Mutational analysis of a nanobody designed against a SpoIIAA-like protein

The target was a SpoIIAA-like protein from Alphaproteobacteria: MTFTVTHDPANFAACLTHVGPVDAEEILASRQELREVAVSRSVRGVLINISDATITAEPVQIIDNVQGLVDELAPGTKLAFVSKAADQETVSMIVATVAHSSGRKVGQFHELEKALGWIRLDWDAAVAAGFVPIAN

The starting nanobody, numbered sequentially rather than by an antibody scheme, was: EVQLQESGGGLVQAGGSLRLSCAASGRTFSTYIFGWFRQAPGKEREFVAEINWEEGGTYYADSVKGRFTISRDNAKNTVYLQMNSLKPEDTAVYYCAALTSRDYPEVYWGQGTQVTVSS

A model of the two together, with the target as the first chain:
Amino acid sequence: MTFTVTHDPANFAACLTHVGPVDAEEILASRQELREVAVSRSVRGVLINISDATITAEPVQIIDNVQGLVDELAPGTKLAFVSKAADQETVSMIVATVAHSSGRKVGQFHELEKALGWIRLDWDAAVAAGFVPIAN
Amino acid sequence: EVQLQESGGGLVQAGGSLRLSCAASGRTFSTYIFGWFRQAPGKEREFVAEINWEEGGTYYADSVKGRFTISRDNAKNTVYLQMNSLKPEDTAVYYCAALTSRDYPEVYWGQGTQVTVSS
């Protein structure tokens, strides 16, 4: 079991990276560490990178774990999954289920930098910093 | 730099449908969000819907969930808002907006299109 949790303050993100097989035990352990980082910091989003992972846990176990994590995060905290194209169907189902049940913004990406960029985005922050209507 | 042009507004009876279009032109980026906002007379501009351009995820204001659908056509650089079961309360100027993920967030707005729902 190999995972790493980091804080990326420049992107306002708590990042979890899995490498190799990911079973239910690793999902539970990594959720606990990710929650500690995400709660103790002022993050806009939580990122779960499984691009180098092989998911061996059942989808329902992943969904339950992610829902438990989301319940402990501040309202408005985004959730991003970074995955390889081969996992698209499975991850899309997880994303849709978590988004529906939690009402949160949940995104799926195939490149880490795109997910981090999306986490930085905030309509309210961008409007507060400077609103410039585009004239046609 | 992104330029946005809305179309498809008009007058419709309550219970009817409209489809708004927002054509994006200029240089676009691989990571950004498109949104629809609306502003009724005497009220503040409010969020309606958004779509993540790259992965297609959508999010809606509670007041429009189940009635409105945001979608995209990547080939045309166009975002749509399908509005069904329209109510007089949906009467507003509808604005298309783009939020980019470059070095810092920037918001680009269209000029707006009027939607009027008569009872």

All structures and changes in binding came from computational prediction, and none was measured.

1. Glu50Trp, Glu55Asp and Ser101Leu, introduced together into the starting nanobody, weakened predicted binding. Neither the starting design nor this variant could be placed reliably on the target, so no contact explained the effect of these CDR2 and CDR3 mutations. The starting design remained the baseline.

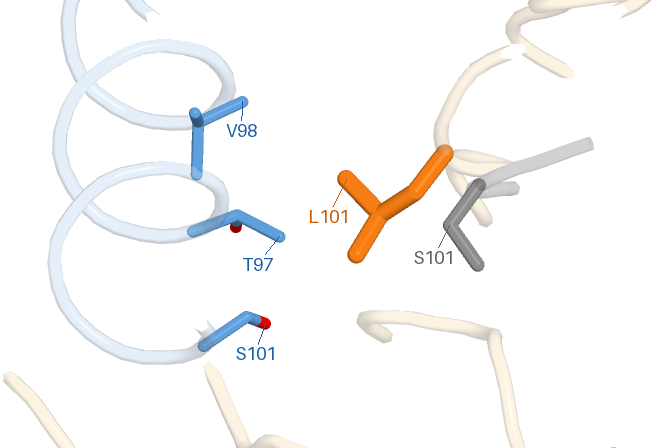
Ser101Leu near target Thr97, Val98 and Ser101, with the old binder laid onto the new pose, the old side chain gray, the new one orange and target residues blue. The close-ups each come from a single predicted structure, whose polar contacts are dashed; the text goes by what most predictions agree on, which may be fewer bonds.

2. The CDR3 mutations Ser101Gln, Arg102Trp and Pro105Tyr also gave weaker predicted binding. The loop gained two aromatic side chains, but the binding mode stayed uncertain and offered no structural explanation. The mutations were discarded.

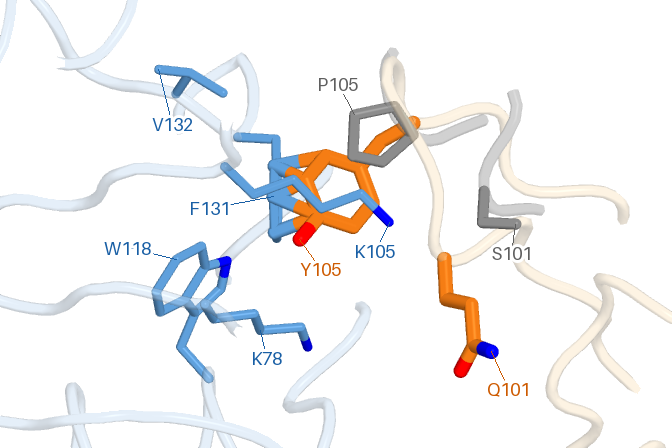
Ser101Gln and Pro105Tyr with target Lys78, Lys105, Trp118, Phe131 and Val132, the old binder laid onto the new pose.

3. With Tyr32Ile in CDR1 and Glu54Asp and Gly57Asn in CDR2, predicted binding was stronger. A well-defined pose emerged, in which binder Ile32 lay against target Lys114, Gly117 and Trp118 on a helix, and against nearby Leu121. Binder Asp54 formed a salt bridge with target Lys114, while Asn57 only grazed the target around Gly107 and Gln108. A nonpolar contact beside a charge pair plausibly suited this surface, although no mutation could be credited alone. All three entered the baseline.

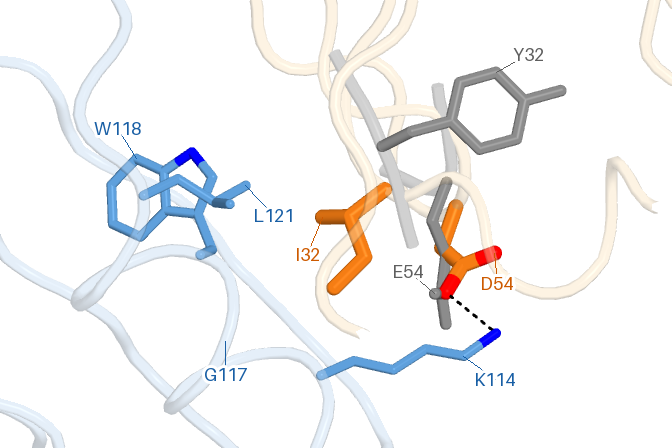
Tyr32Ile and Glu54Asp with target Lys114, Gly117, Trp118 and Leu121.

4. Glu50Phe, in CDR2, made predicted binding much weaker. The glutamate had formed a salt bridge with target Lys105 and a hydrogen bond with target Trp123. Phenylalanine could replace neither, and the variant had no dependable pose. Glu50 therefore appeared to be a polar anchor and was retained.

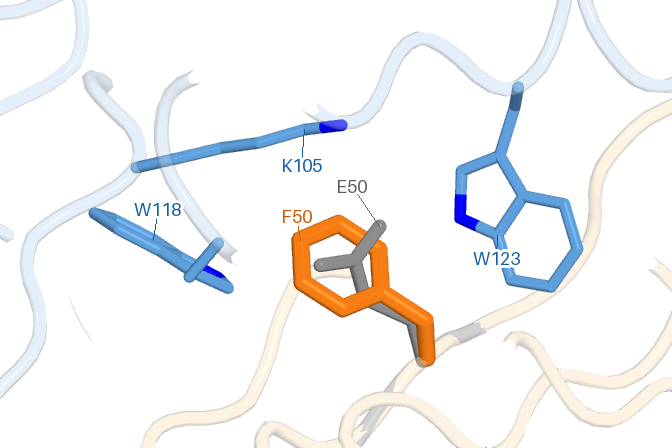
Glu50Phe with target Lys105, Trp118 and Trp123, the variant laid onto the earlier design's pose.

5. Leu99Gly, in CDR3, strengthened predicted binding and was carried forward. The leucine had rested on target Leu121 and Trp123, which the glycine scarcely reached. The reduced contact did not itself explain the gain, but removing the side chain may have relieved crowding or let the loop settle differently.

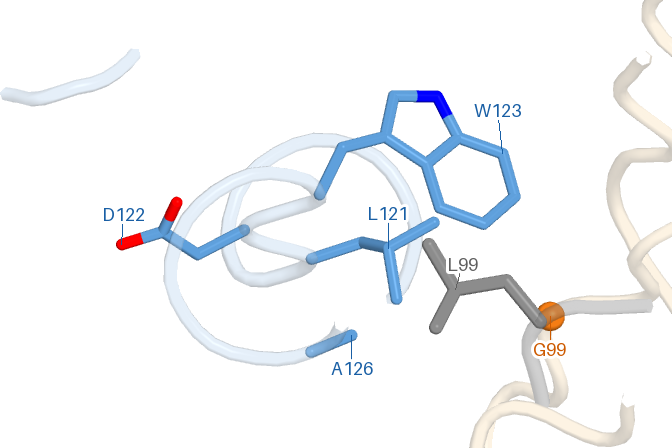
Leu99Gly with target Leu121, Asp122, Trp123 and Ala126.

6. Pairing Tyr59Ser in CDR2 with Glu106Arg in CDR3 led to weaker predicted binding. The tyrosine had lain along target loop residues Arg104 and Lys105, whereas serine only brushed Lys105. Binder position 106 went from no stable contact to a marginal one with target Ile134. Binder Asn52 also lost its hydrogen bond to the backbone of target Gln108. These losses probably outweighed new contacts made by binder Ile33 and Tyr104, and the baseline stood.

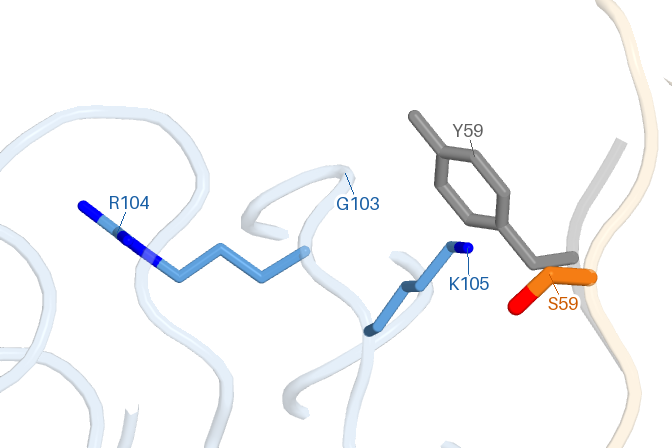
Tyr59Ser with target Gly103, Arg104 and Lys105.

7. Glu55Ile, Ser101Thr and Pro105Leu left predicted binding essentially unchanged. At binder position 55, hydrogen bonds to target Gln88 and His110 gave way to packing that extended to Phe109. Binder Thr101 met target Lys114 more firmly than serine had, but Leu105 lost the proline's contact with target Arg120. Gains and losses may have cancelled, and the mutations were not kept.

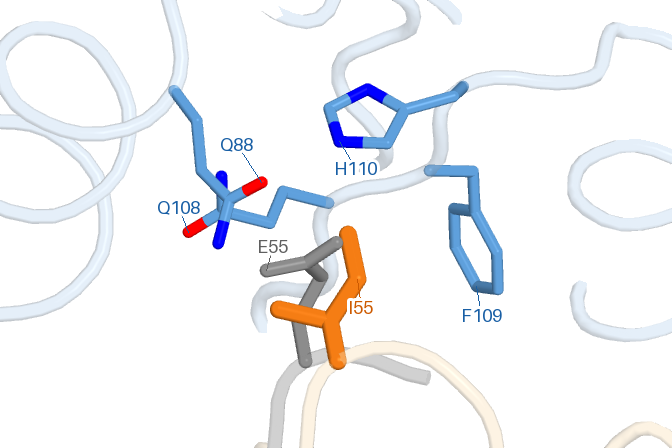
Glu55Ile with target Gln88, Gln108, Phe109 and His110.

8. Phe34Met in CDR1 and Asn52Thr in CDR2 produced stronger predicted binding. Threonine gave up the asparagine's hydrogen bond to the backbone of target Gln108, but kept contact with Phe109 and added Trp118, aromatic neighbours that may have suited its methyl group. Binder Ile32 and Ile33 withdrew from target Trp118, and Ile33 gained target Leu121. Neither residue at binder position 34 touched the target consistently, though an indirect contribution remained possible. Both mutations joined the baseline.

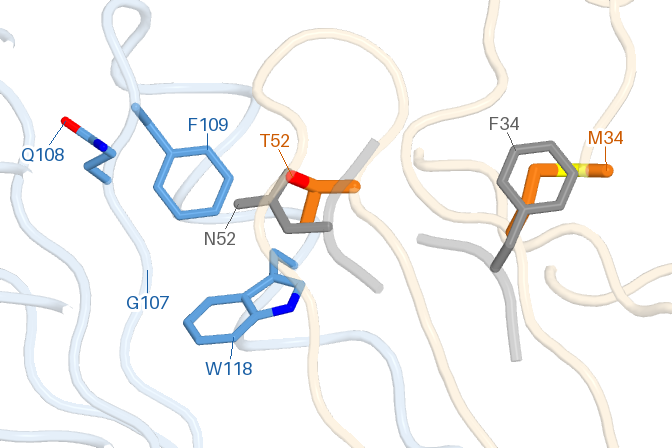
Asn52Thr and Phe34Met with target Gly107, Gln108, Phe109 and Trp118.

9. After Gly35Arg, Asn57Gly and the reversion Gly99Leu, predicted binding was far weaker. No reliable pose remained. Binder Asn57 had by now settled against target Gly107 and hydrogen-bonded to the backbone of Gln108, a role that glycine had no side chain to fill. Binder Gly35 and Gly99 had both bordered target Trp123, so larger residues may have crowded its ring. The causes could not be separated, and the variant was dropped.

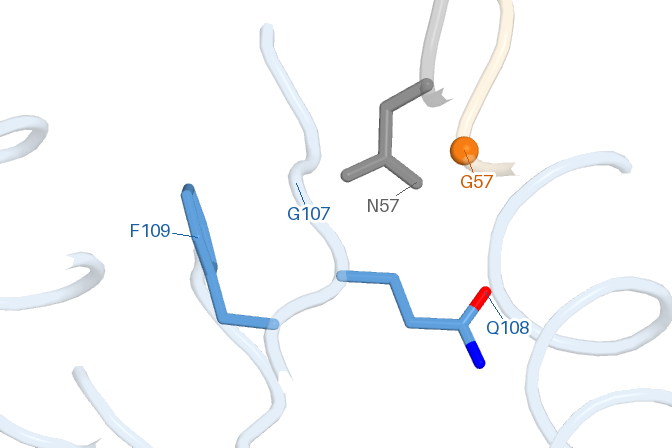
Asn57Gly with target Gly107, Gln108 and Phe109.

10. Glu55Asp alone weakened predicted binding. The shorter side chain contacted target Gln108 instead of Phe109, and binder Ser101 lost a backbone hydrogen bond to target Arg120, although binder Ile32 regained target Trp118. Since the charge was unchanged, reach or geometry seemed to matter. Glu55 stayed.

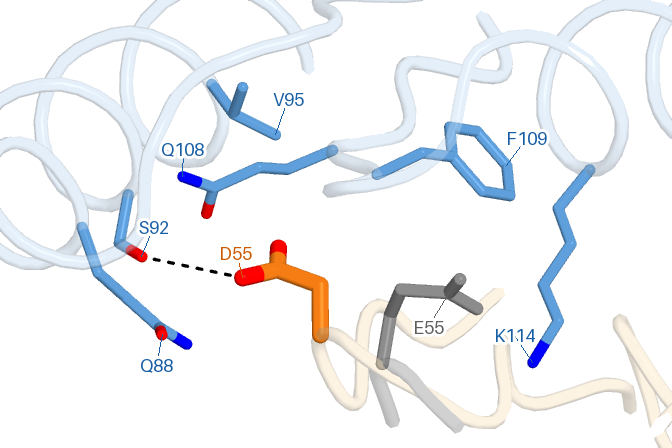
Glu55Asp with target residues including Gln88, Gln108, Phe109 and Lys114.

11. Asn57Thr resulted in weaker predicted binding and was not adopted. Threonine only skimmed target Val106, losing the asparagine's contact with Gly107 and its hydrogen bond to the Gln108 backbone. Binder packing around target Trp118 and Leu121 also shifted. The short, branched side chain apparently could not reach the strand's backbone as the amide had.

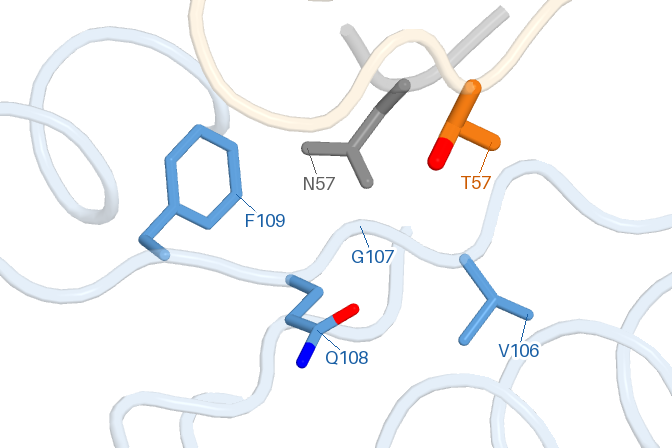
Asn57Thr with target Val106, Gly107, Gln108 and Phe109.

12. Ile33Glu, Glu55Gln and Ser101Thr together made predicted binding much weaker. In CDR1, Glu33 kept the isoleucine's contacts with target Leu121 and Trp123 and added hydrogen bonds to Trp118 and Trp123. Binder Gln55 left target Phe109 and hydrogen-bonded to Gln88 and His110, while binder Thr101 preserved the backbone bond to target Arg120. The extra bonds may not have repaid the cost of burying a charge among hydrophobic residues, and binder Phe47 also lost contact with target Trp123. The baseline was kept.

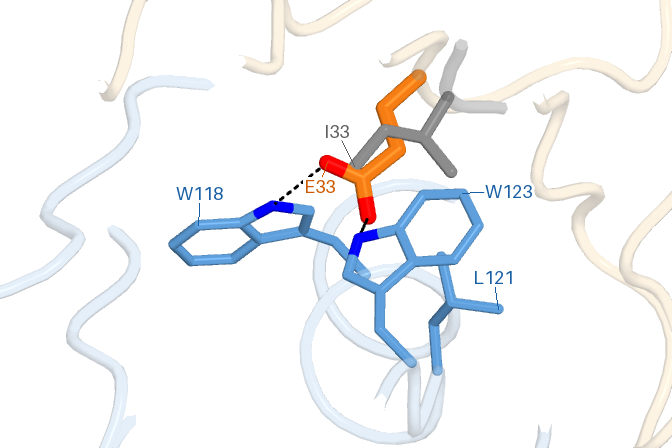
Ile33Glu with target Trp118, Leu121 and Trp123.

13. With Asn57Lys and Tyr59Gly, predicted binding weakened sharply, and the nanobody could no longer be positioned with confidence. In the baseline, Asn57 had held the target strand at Gln108, while Tyr59 had covered target Arg104 and Lys105 and hydrogen-bonded to the Gly103 backbone. Replacing both probably released this side of CDR2, and neither mutation was retained.

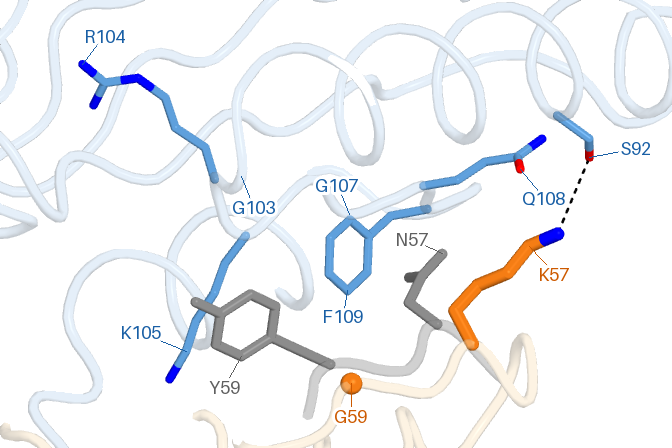
Asn57Lys and Tyr59Gly with target residues including Gly103, Arg104, Lys105, Gly107 and Gln108.

14. Asn57Ser gave weaker predicted binding. Serine made only glancing contact with target Val106, Gly107 and Gln108, without the backbone hydrogen bond, and binder Asp54 came close to the like-charged target Glu111. As with threonine, a short hydroxyl side chain seemed a poor substitute for the amide, so Asn57 remained.

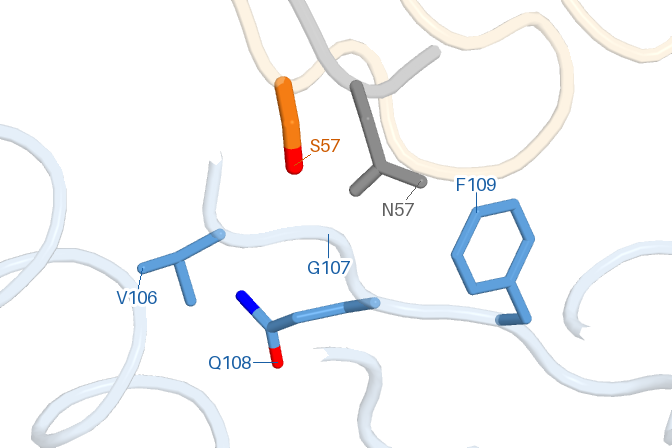
Asn57Ser with target Val106, Gly107, Gln108 and Phe109.

15. Val107Tyr, in CDR3, made predicted binding stronger. Valine had contacted target Trp123 and Ala126. Tyrosine kept both, extended over Leu121 and Asp122, and hydrogen-bonded to the Asp122 backbone. A broad ring with a polar tip appeared well matched to a loop offering both nonpolar surface and accessible backbone. Binder Ile32 also gained contacts with target Trp118 and Leu121, and the variant became the baseline.

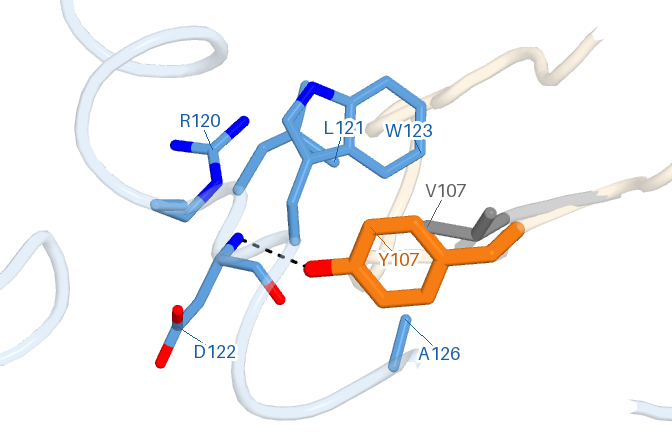
Val107Tyr with target Arg120, Leu121, Asp122, Trp123 and Ala126.

16. Combining Ile32Asp with Asn57Lys left predicted binding far weaker, with no trustworthy pose. Aspartate put a charge where isoleucine had lain against target Lys114, Trp118 and Leu121, and lysine removed the amide that had bonded to the target's Gln108 backbone. Either could have been responsible, and both were rejected.

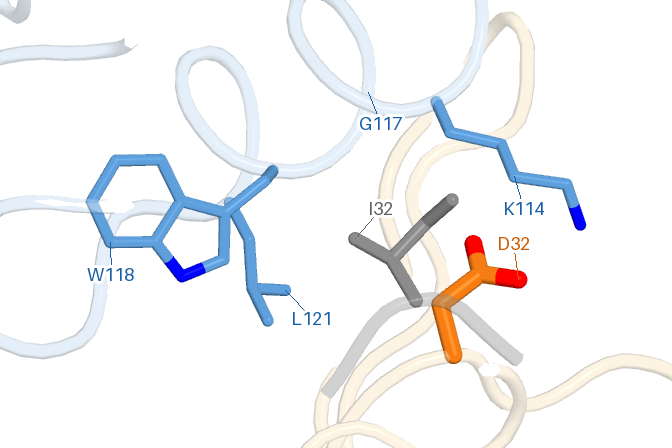
Ile32Asp with target Lys114, Gly117, Trp118 and Leu121.

17. Ile32Met, Glu55Phe and Tyr107Leu greatly weakened predicted binding. Methionine maintained none of the isoleucine's contacts, suggesting that hydrophobicity alone was insufficient there. Binder Leu107 still met target Leu121, Trp123 and Ala126 but lost Asp122 and its hydrogen bond, and binder Pro105 parted from target Arg120. Binder Phe55 spread beyond target Phe109 to Gln108 and His110, apparently without compensating. The baseline was unchanged.

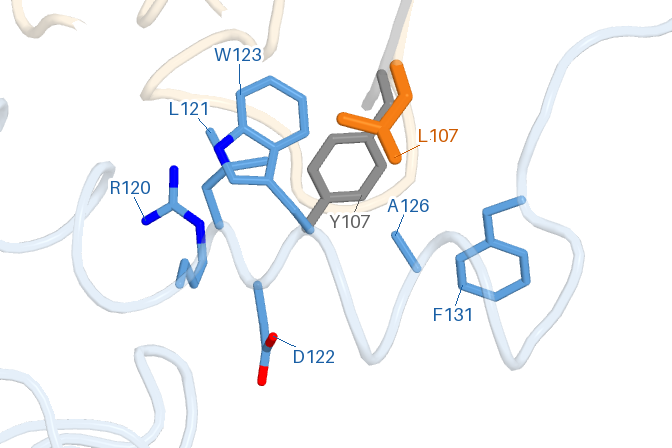
Tyr107Leu with target Arg120, Leu121, Asp122, Trp123, Ala126 and Phe131.

The best design was that of trial 15, carrying Tyr32Ile, Phe34Met, Asn52Thr, Glu54Asp, Gly57Asn, Leu99Gly and Val107Tyr. Its interface was confidently modelled, and its predicted binding was far stronger than that of the starting nanobody. Its sequence was: EVQLQESGGGLVQAGGSLRLSCAASGRTFSTIIMGWFRQAPGKEREFVAEITWDEGNTYYADSVKGRFTISRDNAKNTVYLQMNSLKPEDTAVYYCAAGTSRDYPEYYWGQGTQVTVSS

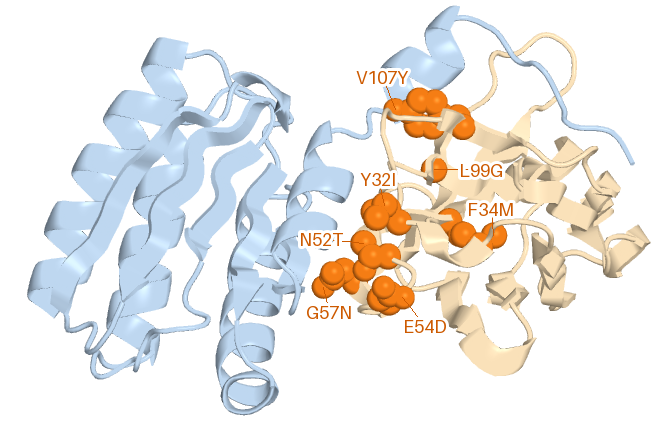
The final complex, with the target pale blue, the binder pale orange and side chains that differ from the start as orange spheres.

Overall, the predictions favored a binder that covered the target's hydrophobic patch at Trp118, Leu121 and Trp123. The preferred binder residues were branched, nonpolar isoleucines at 32 and 33, threonine at 52, a space-saving glycine at 99, and tyrosine at 107 to combine packing with a backbone hydrogen bond. Framework residues Phe37, Arg45, Phe47 and Trp109, which were never varied, extended the modelled interface over target Trp123, Val127 and Phe131.

Around this patch, the predictions favored polar side chains of suitable reach. Binder Glu50 and Asp54 paired with target Lys105 and Lys114, respectively, while binder Asn57 and Tyr59 bonded to the target backbone at Gln108 and Gly103. Single mutations argued against phenylalanine at binder position 50, aspartate at 55, serine or threonine at 57, and leucine at 99. Combined mutations argued, less certainly, against acidic residues at 32 or 33, bulk at 35, lysine at 57 and loss of the aromatic ring at 59.